# Nanobody mutations at an acidic, partly hydrophobic site on a ComFB protein

A surface that mixes carboxylates with aromatic and aliphatic side chains poses a double problem: a binder must cover the nonpolar groups without stripping the charges of water and leaving them unpartnered. The site studied here, formed by helices and adjoining loops of a late competence development ComFB family protein from *Thalassotalea*, was of this kind. All structures and changes in binding were computed, and none was confirmed by measurement.

Target sequence: MKISDDIHNYYEKLVIQQFGLLKVEEKYDQDFIADLTCVVLNQLPARYIRHEVDMAFYLPASDRFEMENKVDIAIKKALEFMESQGKA

Starting nanobody: QVQLVESGGGLVQAGDSLRLACAASGITLSDYGVGWFRQAPGKEREYIARILRISGIAYYADSVKGRYTISRDNAKNTAYLQMNSLKPEDTANYYCAASNAIVSTILAEDWDYWGQGTQVTVSS

This is the structural model for those sequences.
Amino acid sequence: MKISDDIHNYYEKLVIQQFGLLKVEEKYDQDFIADLTCVVLNQLPARYIRHEVDMAFYLPASDRFEMENKVDIAIKKALEFMESQGKA
Amino acid sequence: QVQLVESGGGLVQAGDSLRLACAASGITLSDYGVGWFRQAPGKEREYIARILRISGIAYYADSVKGRYTISRDNAKNTAYLQMNSLKPEDTANYYCAASNAIVSTILAEDWDYWGQGTQVTVSS
Repeated sequence: MKISDDIHNYYEKLVIQQFGLLKVEEKYDQDFIADLTCVVLNQLPARYIRHEVDMAFYLPASDRFEMENKVDIAIKKALEFMESQGKA
Repeated sequence: QVQLVESGGGLVQAGDSLRLACAASGITLSDYGVGWFRQAPGKEREYIARILRISGIAYYADSVKGRYTISRDNAKNTAYLQMNSLKPEDTANYYCAASNAIVSTILAEDWDYWGQGTQVTVSS
């Protein structure tokens, strides 16, 4: 048995969207982006969905803004964390 | 006055190694992101490698990954670029750069201080 191809964490979509707005792919190497993505997603709660339309349909606008704000904060914290990661 | 001075360039043959140095004065290099760029004649300046300011984690452009190693020696206020398995395509003027940004980028325009460059020529 394999897990369905349609199952994914909704926060992955929100992170990808924010990376596009911040021009992350233009600013950083792919290995750095991979590291950054791991650090970002590990700060965010799991929100698995099968269909993105279901999440968008059932999620009030205030909750979407809160989730998007969590993503923005997580990205800022992850960038700071990436800078401090080798200090010890 | 901030100064970055590259050294170690020269003429070498394909397959050879070179080690470039970037000596800094007027700043404490460990407070900055450090990067190396290169520019071949008629081309735009190309990102090669960077080392993050605090963590010291290094990242590389795909064109040099596995062949080049960026490092720094904070006691000597100097950064290095070890270049192995050199190819004629690596022929360029090599520049070190330093960035004030919390997280340095691969974009040359985001870097604050630049050296004057050192020429590396790789013959076939």

Residues were numbered sequentially along each chain, without an antibody scheme. Initially, the binder's framework residues Y47 and K65 met target D29 and D31, CDR2 reached from those acids to target E83, and CDR3 lay against target K27, Y28, F32 and L79. Each mutant was made from, and compared with, the best design so far, termed the working design.

## Y to H at position 59

This mutation was predicted to be unfavorable. Binder Y59, in CDR2, had rested against target D29, D31 and F32 and hydrogen-bonded to D35. The mutant could not be placed reliably, but the shorter histidine may have been unable to span these partners.

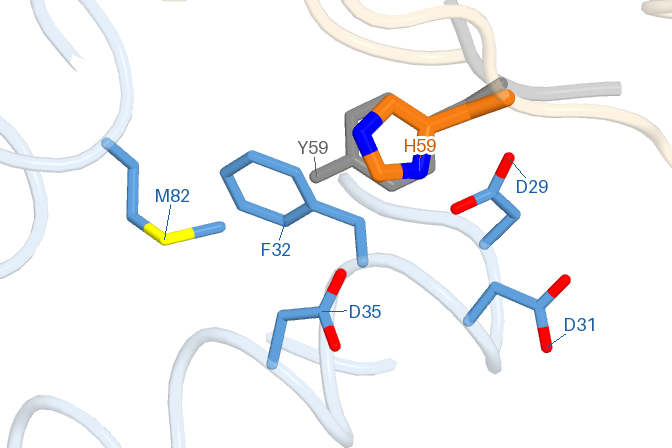
Y to H at position 59 near target D29, D31, F32 and D35, with the old side chain gray, the new orange and target residues blue. Here and below, any dashes link polar atoms that lie close in one sampled model; the text follows the consensus of the predictions, so the two can differ.

## L to I at position 52 and Y to D at position 59

Together, these mutations greatly weakened predicted binding. Binder L52 had only grazed target F32, M82 and E83, whereas Y59 had sat among acids. Aspartate might be repelled there, although no dependable pose emerged and the two effects were not separated.

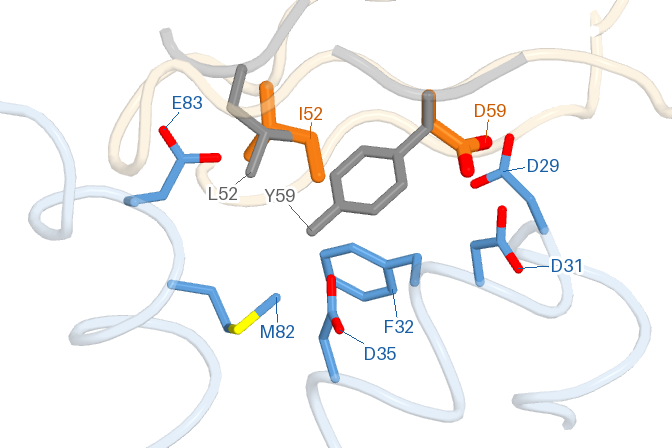
The mutations at positions 52 and 59, superimposed on the earlier pose, near target D29, F32, D35 and E83.

## I to N at position 102

When assessed computationally, this mutant performed like the working design and was not retained. Packing against target E83 dwindled to marginal contact, suggesting that this CDR3 isoleucine contributed little.

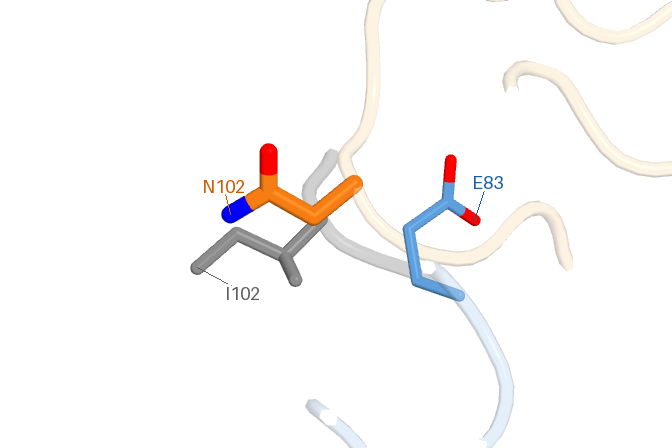
I to N at position 102 beside target E83.

## I to R at position 54 and I to T at position 102

With this pair, the binder ended up with better predicted binding and became the working design. Binder R54 kept the backbone hydrogen bond to target E83, but traded packing for a position near the like-charged target K87. Binder T102 scarcely reached target E83, and binder I57 lost its packing against target Q85. These contacts did not explain the gain.

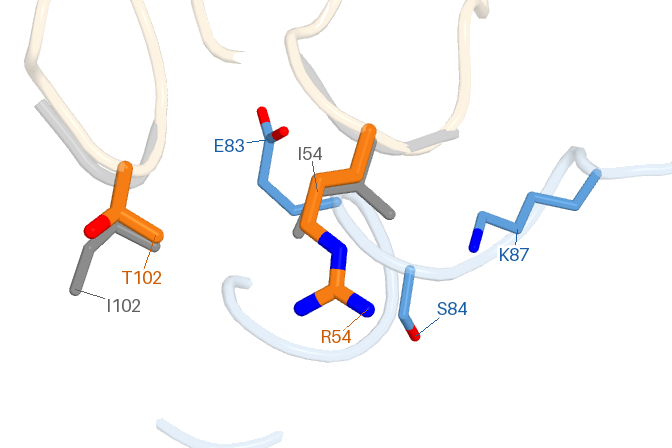
I to R at position 54 and I to T at position 102, with target E83, S84 and K87.

## R to M at position 53 and T to W at position 102

Given these mutations, the binder was expected to bind worse. Its W102 gained packing against target S84, but its residues 53, 54 and 55 all lost backbone hydrogen bonds to target E83, and its L107 left target K27. Loosening CDR2 probably outweighed the new contact, whichever mutation caused it.

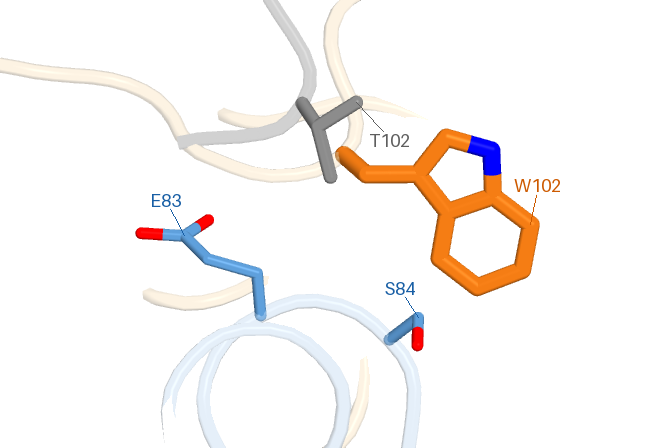
T to W at position 102 beside target E83 and S84.

## R to F at position 50 and I to E at position 106

When the binder took on these mutations, its modelled engagement was severely impaired. Binder R50 had formed a salt bridge with target D29, while binder I106 had packed against target K27 and Y28 and paired with the K27 backbone. The new geometry was uncertain; either removing the positive charge or charging a nonpolar contact could have been costly.

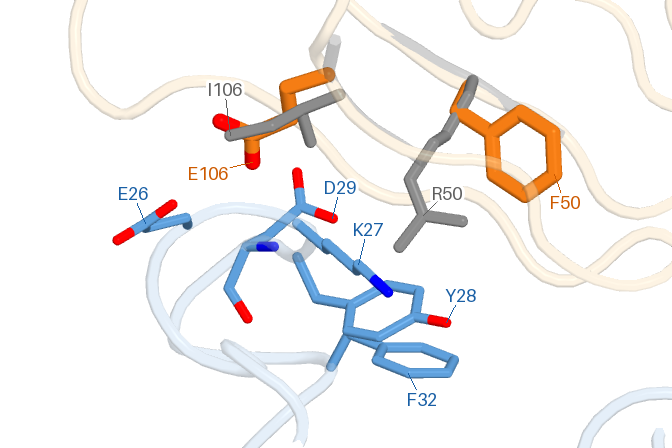
The mutations at positions 50 and 106, superimposed on the earlier pose, near target K27, Y28, D29 and F32.

## S to Y at position 55 and Y to F at position 59

The combination was predicted to be strongly unfavorable, and gave no trustworthy pose. Binder S55 had lain against target E83 and Q85, bonding backbone to backbone with E83, so tyrosine may have crowded it. Phenylalanine at position 59 also lacked the hydroxyl to bond with target D35.

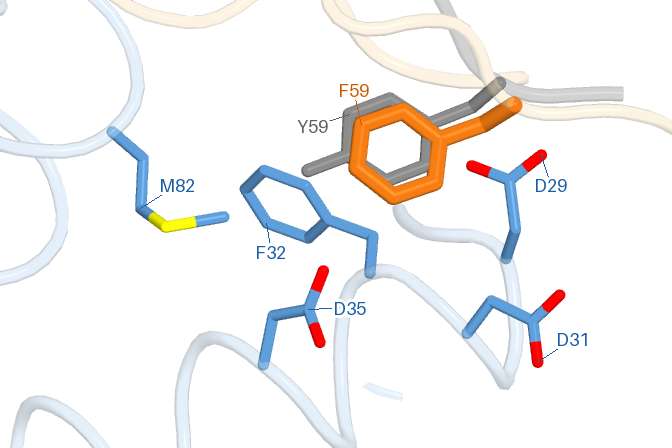
Y to F at position 59 among target D29, D31, F32 and D35.

## Y to R at position 59 and S to I at position 104

These mutations sharply weakened computed binding. Binder S104 had only brushed target Y28, and the mutant's placement was unresolved. Arginine suited the nearby acids in charge but perhaps could not replace the tyrosine ring, although the isoleucine may have shared responsibility.

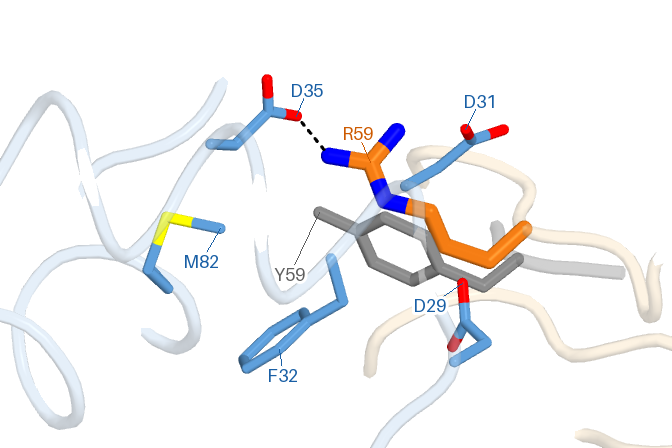
Y to R at position 59 among target D29, D31, F32 and D35.

## S to Y at position 30

On assessment, this mutant was predicted to outperform the working design, and replaced it. The CDR1 serine had made no stable contact, and tyrosine just reached target K87. Elsewhere, binder L52 and Y59 gained packing against target M82 and D35, respectively, while binder R54 lost its bond to target E83 and binder L107 left target K27. The benefit may therefore have come indirectly, through a resettling of the interface.

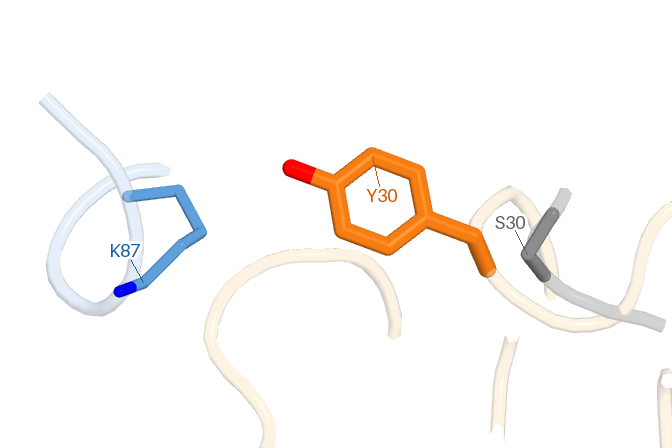
S to Y at position 30 beside target K87.

## R to F at position 53 and S to G at position 55

As for this pair, the binder ended up binding worse in the prediction. Its R53 had by now formed a salt bridge with target E83, and phenylalanine kept only the packing. Glycine lost the serine's hydrogen bonds to the backbones of target M82 and E83, and binder L52 slipped from M82. Either mutation could account for the decline.

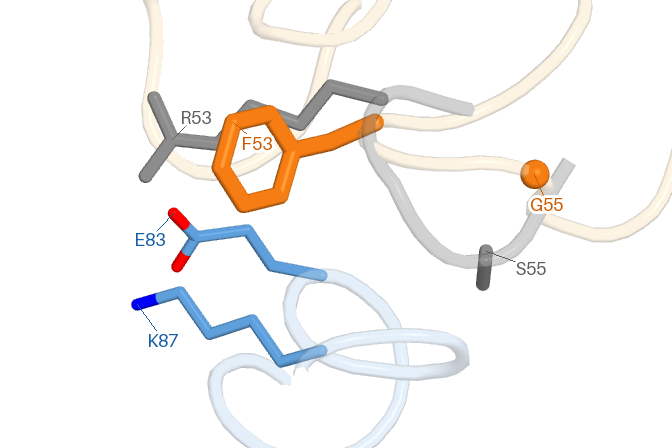
The mutations at positions 53 and 55 near target E83 and K87, with the previous binder superimposed on the new pose.

## Y to T at position 59

Given threonine here, the binder was expected to bind far worse. No reliable pose was obtained, but this hydroxyl sits close to the backbone and probably could not reach target D35, and no ring remained to cover target F32.

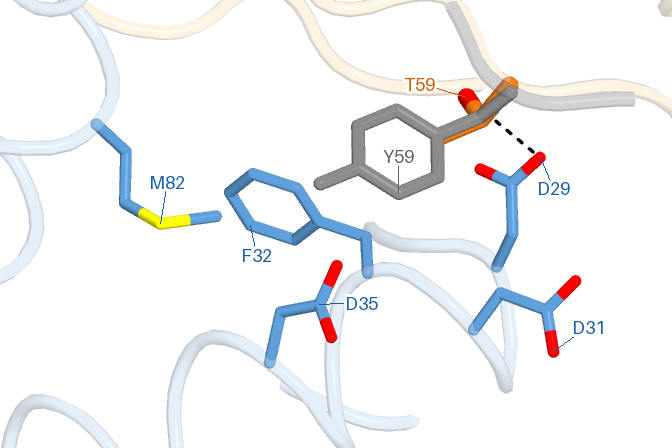
Y to T at position 59 among target D29, D31, F32 and D35.

## Y to Q at position 59 and I to L at position 106

Once the binder took on both mutations, its predicted engagement was greatly impaired and its orientation uncertain. Glutamine offered hydrogen bonding without tyrosine's flat surface, and leucine altered the branching that had fitted target K27 and Y28. Earlier mutants suggested position 59 as the likelier cause.

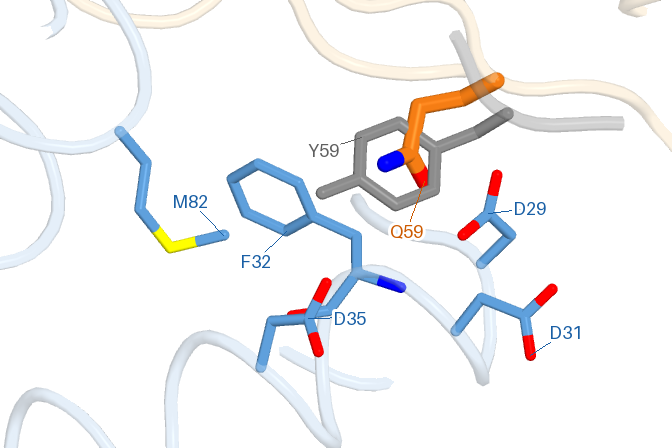
Y to Q at position 59 among target D29, D31, F32 and D35.

## I to R at position 57 and V to M at position 103

This pair was predicted to be favorable and was carried forward. Binder I57 had hardly touched target M82, whereas arginine packed against it and hydrogen-bonded to its backbone. Methionine, longer and more flexible than valine, kept the contacts with target Y28, F32 and L79 and added E83. Binder Y30 also gained packing and a hydrogen bond with target Q85. Neither mutation could be credited alone.

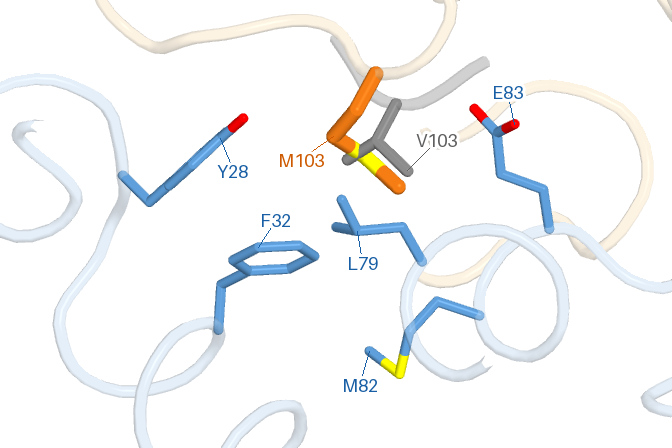
V to M at position 103 among target Y28, F32, L79 and E83.

## S to L at position 55 and M to Y at position 103

The two mutations severely weakened modelled binding. Leucine lost the serine's contacts, and tyrosine left target Y28 and F32 to lie against L79 and E80. Binder Y30 lost its hold on target Q85, and binder R53 its salt bridge. A new salt bridge from binder R57 to target D35 apparently could not compensate.

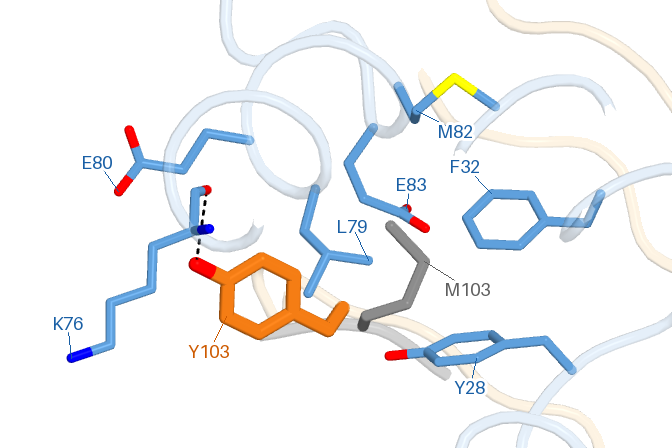
M to Y at position 103 among target Y28, F32, L79 and E80.

## R to N at position 53

Assessed computationally, this mutant underperformed the working design. Asparagine still packed against target E83 but replaced the salt bridge with a hydrogen bond, suggesting that charge mattered. Binder Y30 and L52 also lost their contacts with target Q85 and M82.

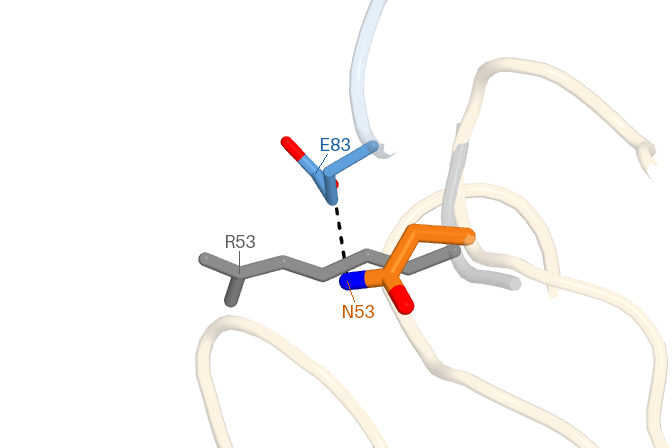
R to N at position 53 beside target E83.

## S to F at position 55

With phenylalanine here, predicted binding ended up far worse. Packing against target K87 survived, but the bonds to the backbones of target M82 and E83 did not. Binder R57 exchanged its bond to target M82 for a salt bridge with D35, and binder Y30 left target Q85. The bulky ring probably prevented the backbones from approaching closely.

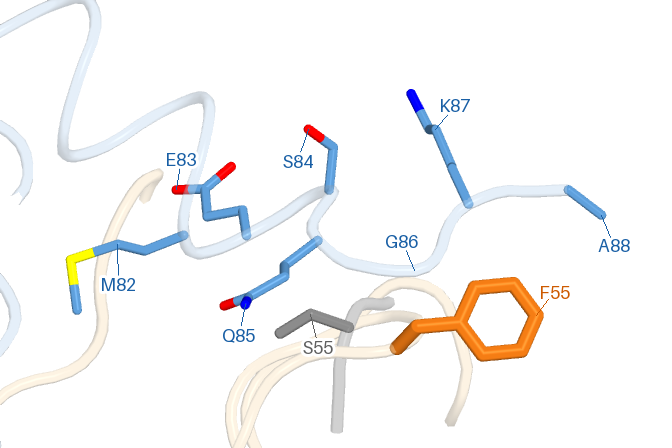
S to F at position 55 beside target M82, E83, Q85 and K87.

## Y to P at position 59

Given proline, the binder was expected to bind much worse. Proline still touched target D29 and F32 but lost D31 and D35, consistent with its short reach and lack of a hydrogen-bond donor. Binder Y30 and L52 also disengaged from target Q85 and M82.

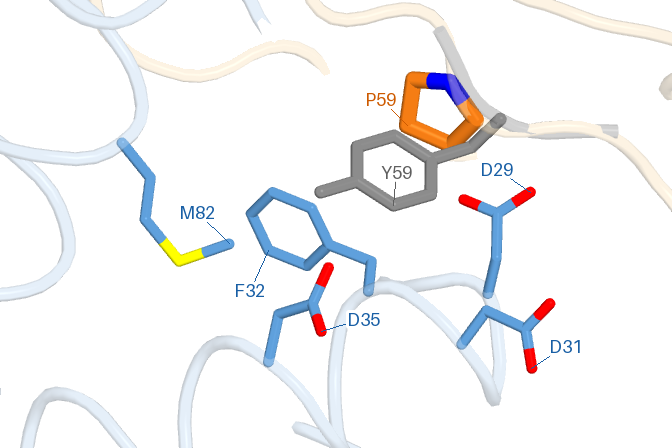
Y to P at position 59 among target D29, D31, F32 and D35.

## The retained mutations and the target's preferences

The best design combined S to Y at position 30, I to R at positions 54 and 57, I to T at position 102 and V to M at position 103. It was predicted to bind far better than the starting nanobody, with moderate confidence in the modelled interface.

Final sequence: QVQLVESGGGLVQAGDSLRLACAASGITLYDYGVGWFRQAPGKEREYIARILRRSGRAYYADSVKGRYTISRDNAKNTAYLQMNSLKPEDTANYYCAASNATMSTILAEDWDYWGQGTQVTVSS

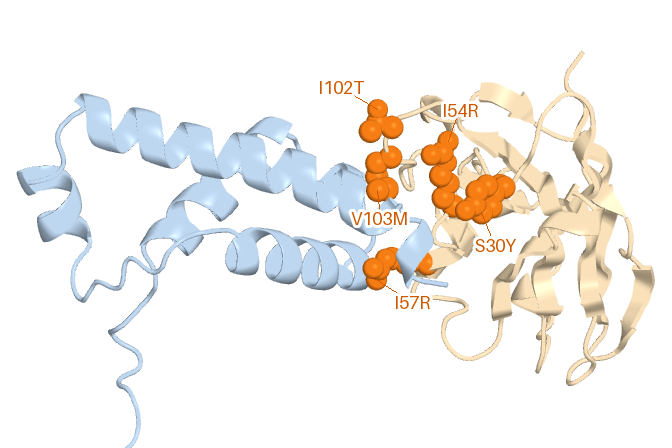
The final complex, with the target pale blue, the binder pale orange and the mutated side chains as orange spheres.

The predictions favored tyrosine at binder position 59, apparently because it combined a ring against target F32 with a hydroxyl reaching D35. Nearby, binder Y47, R50 and K65 partnered target D29 and D31. Along target M82 and E83, the favored binder carried a small, hydrogen-bonding serine at position 55 between arginines at 53 and 57, while its Y30 met target Q85. Nonpolar side chains at binder positions 103 and 106 covered the region around target Y28. The predictions argued against replacing binder Y59, adding bulk at position 55 or removing the charge at position 53 and, from paired mutations only, against disturbing binder R50 or I106.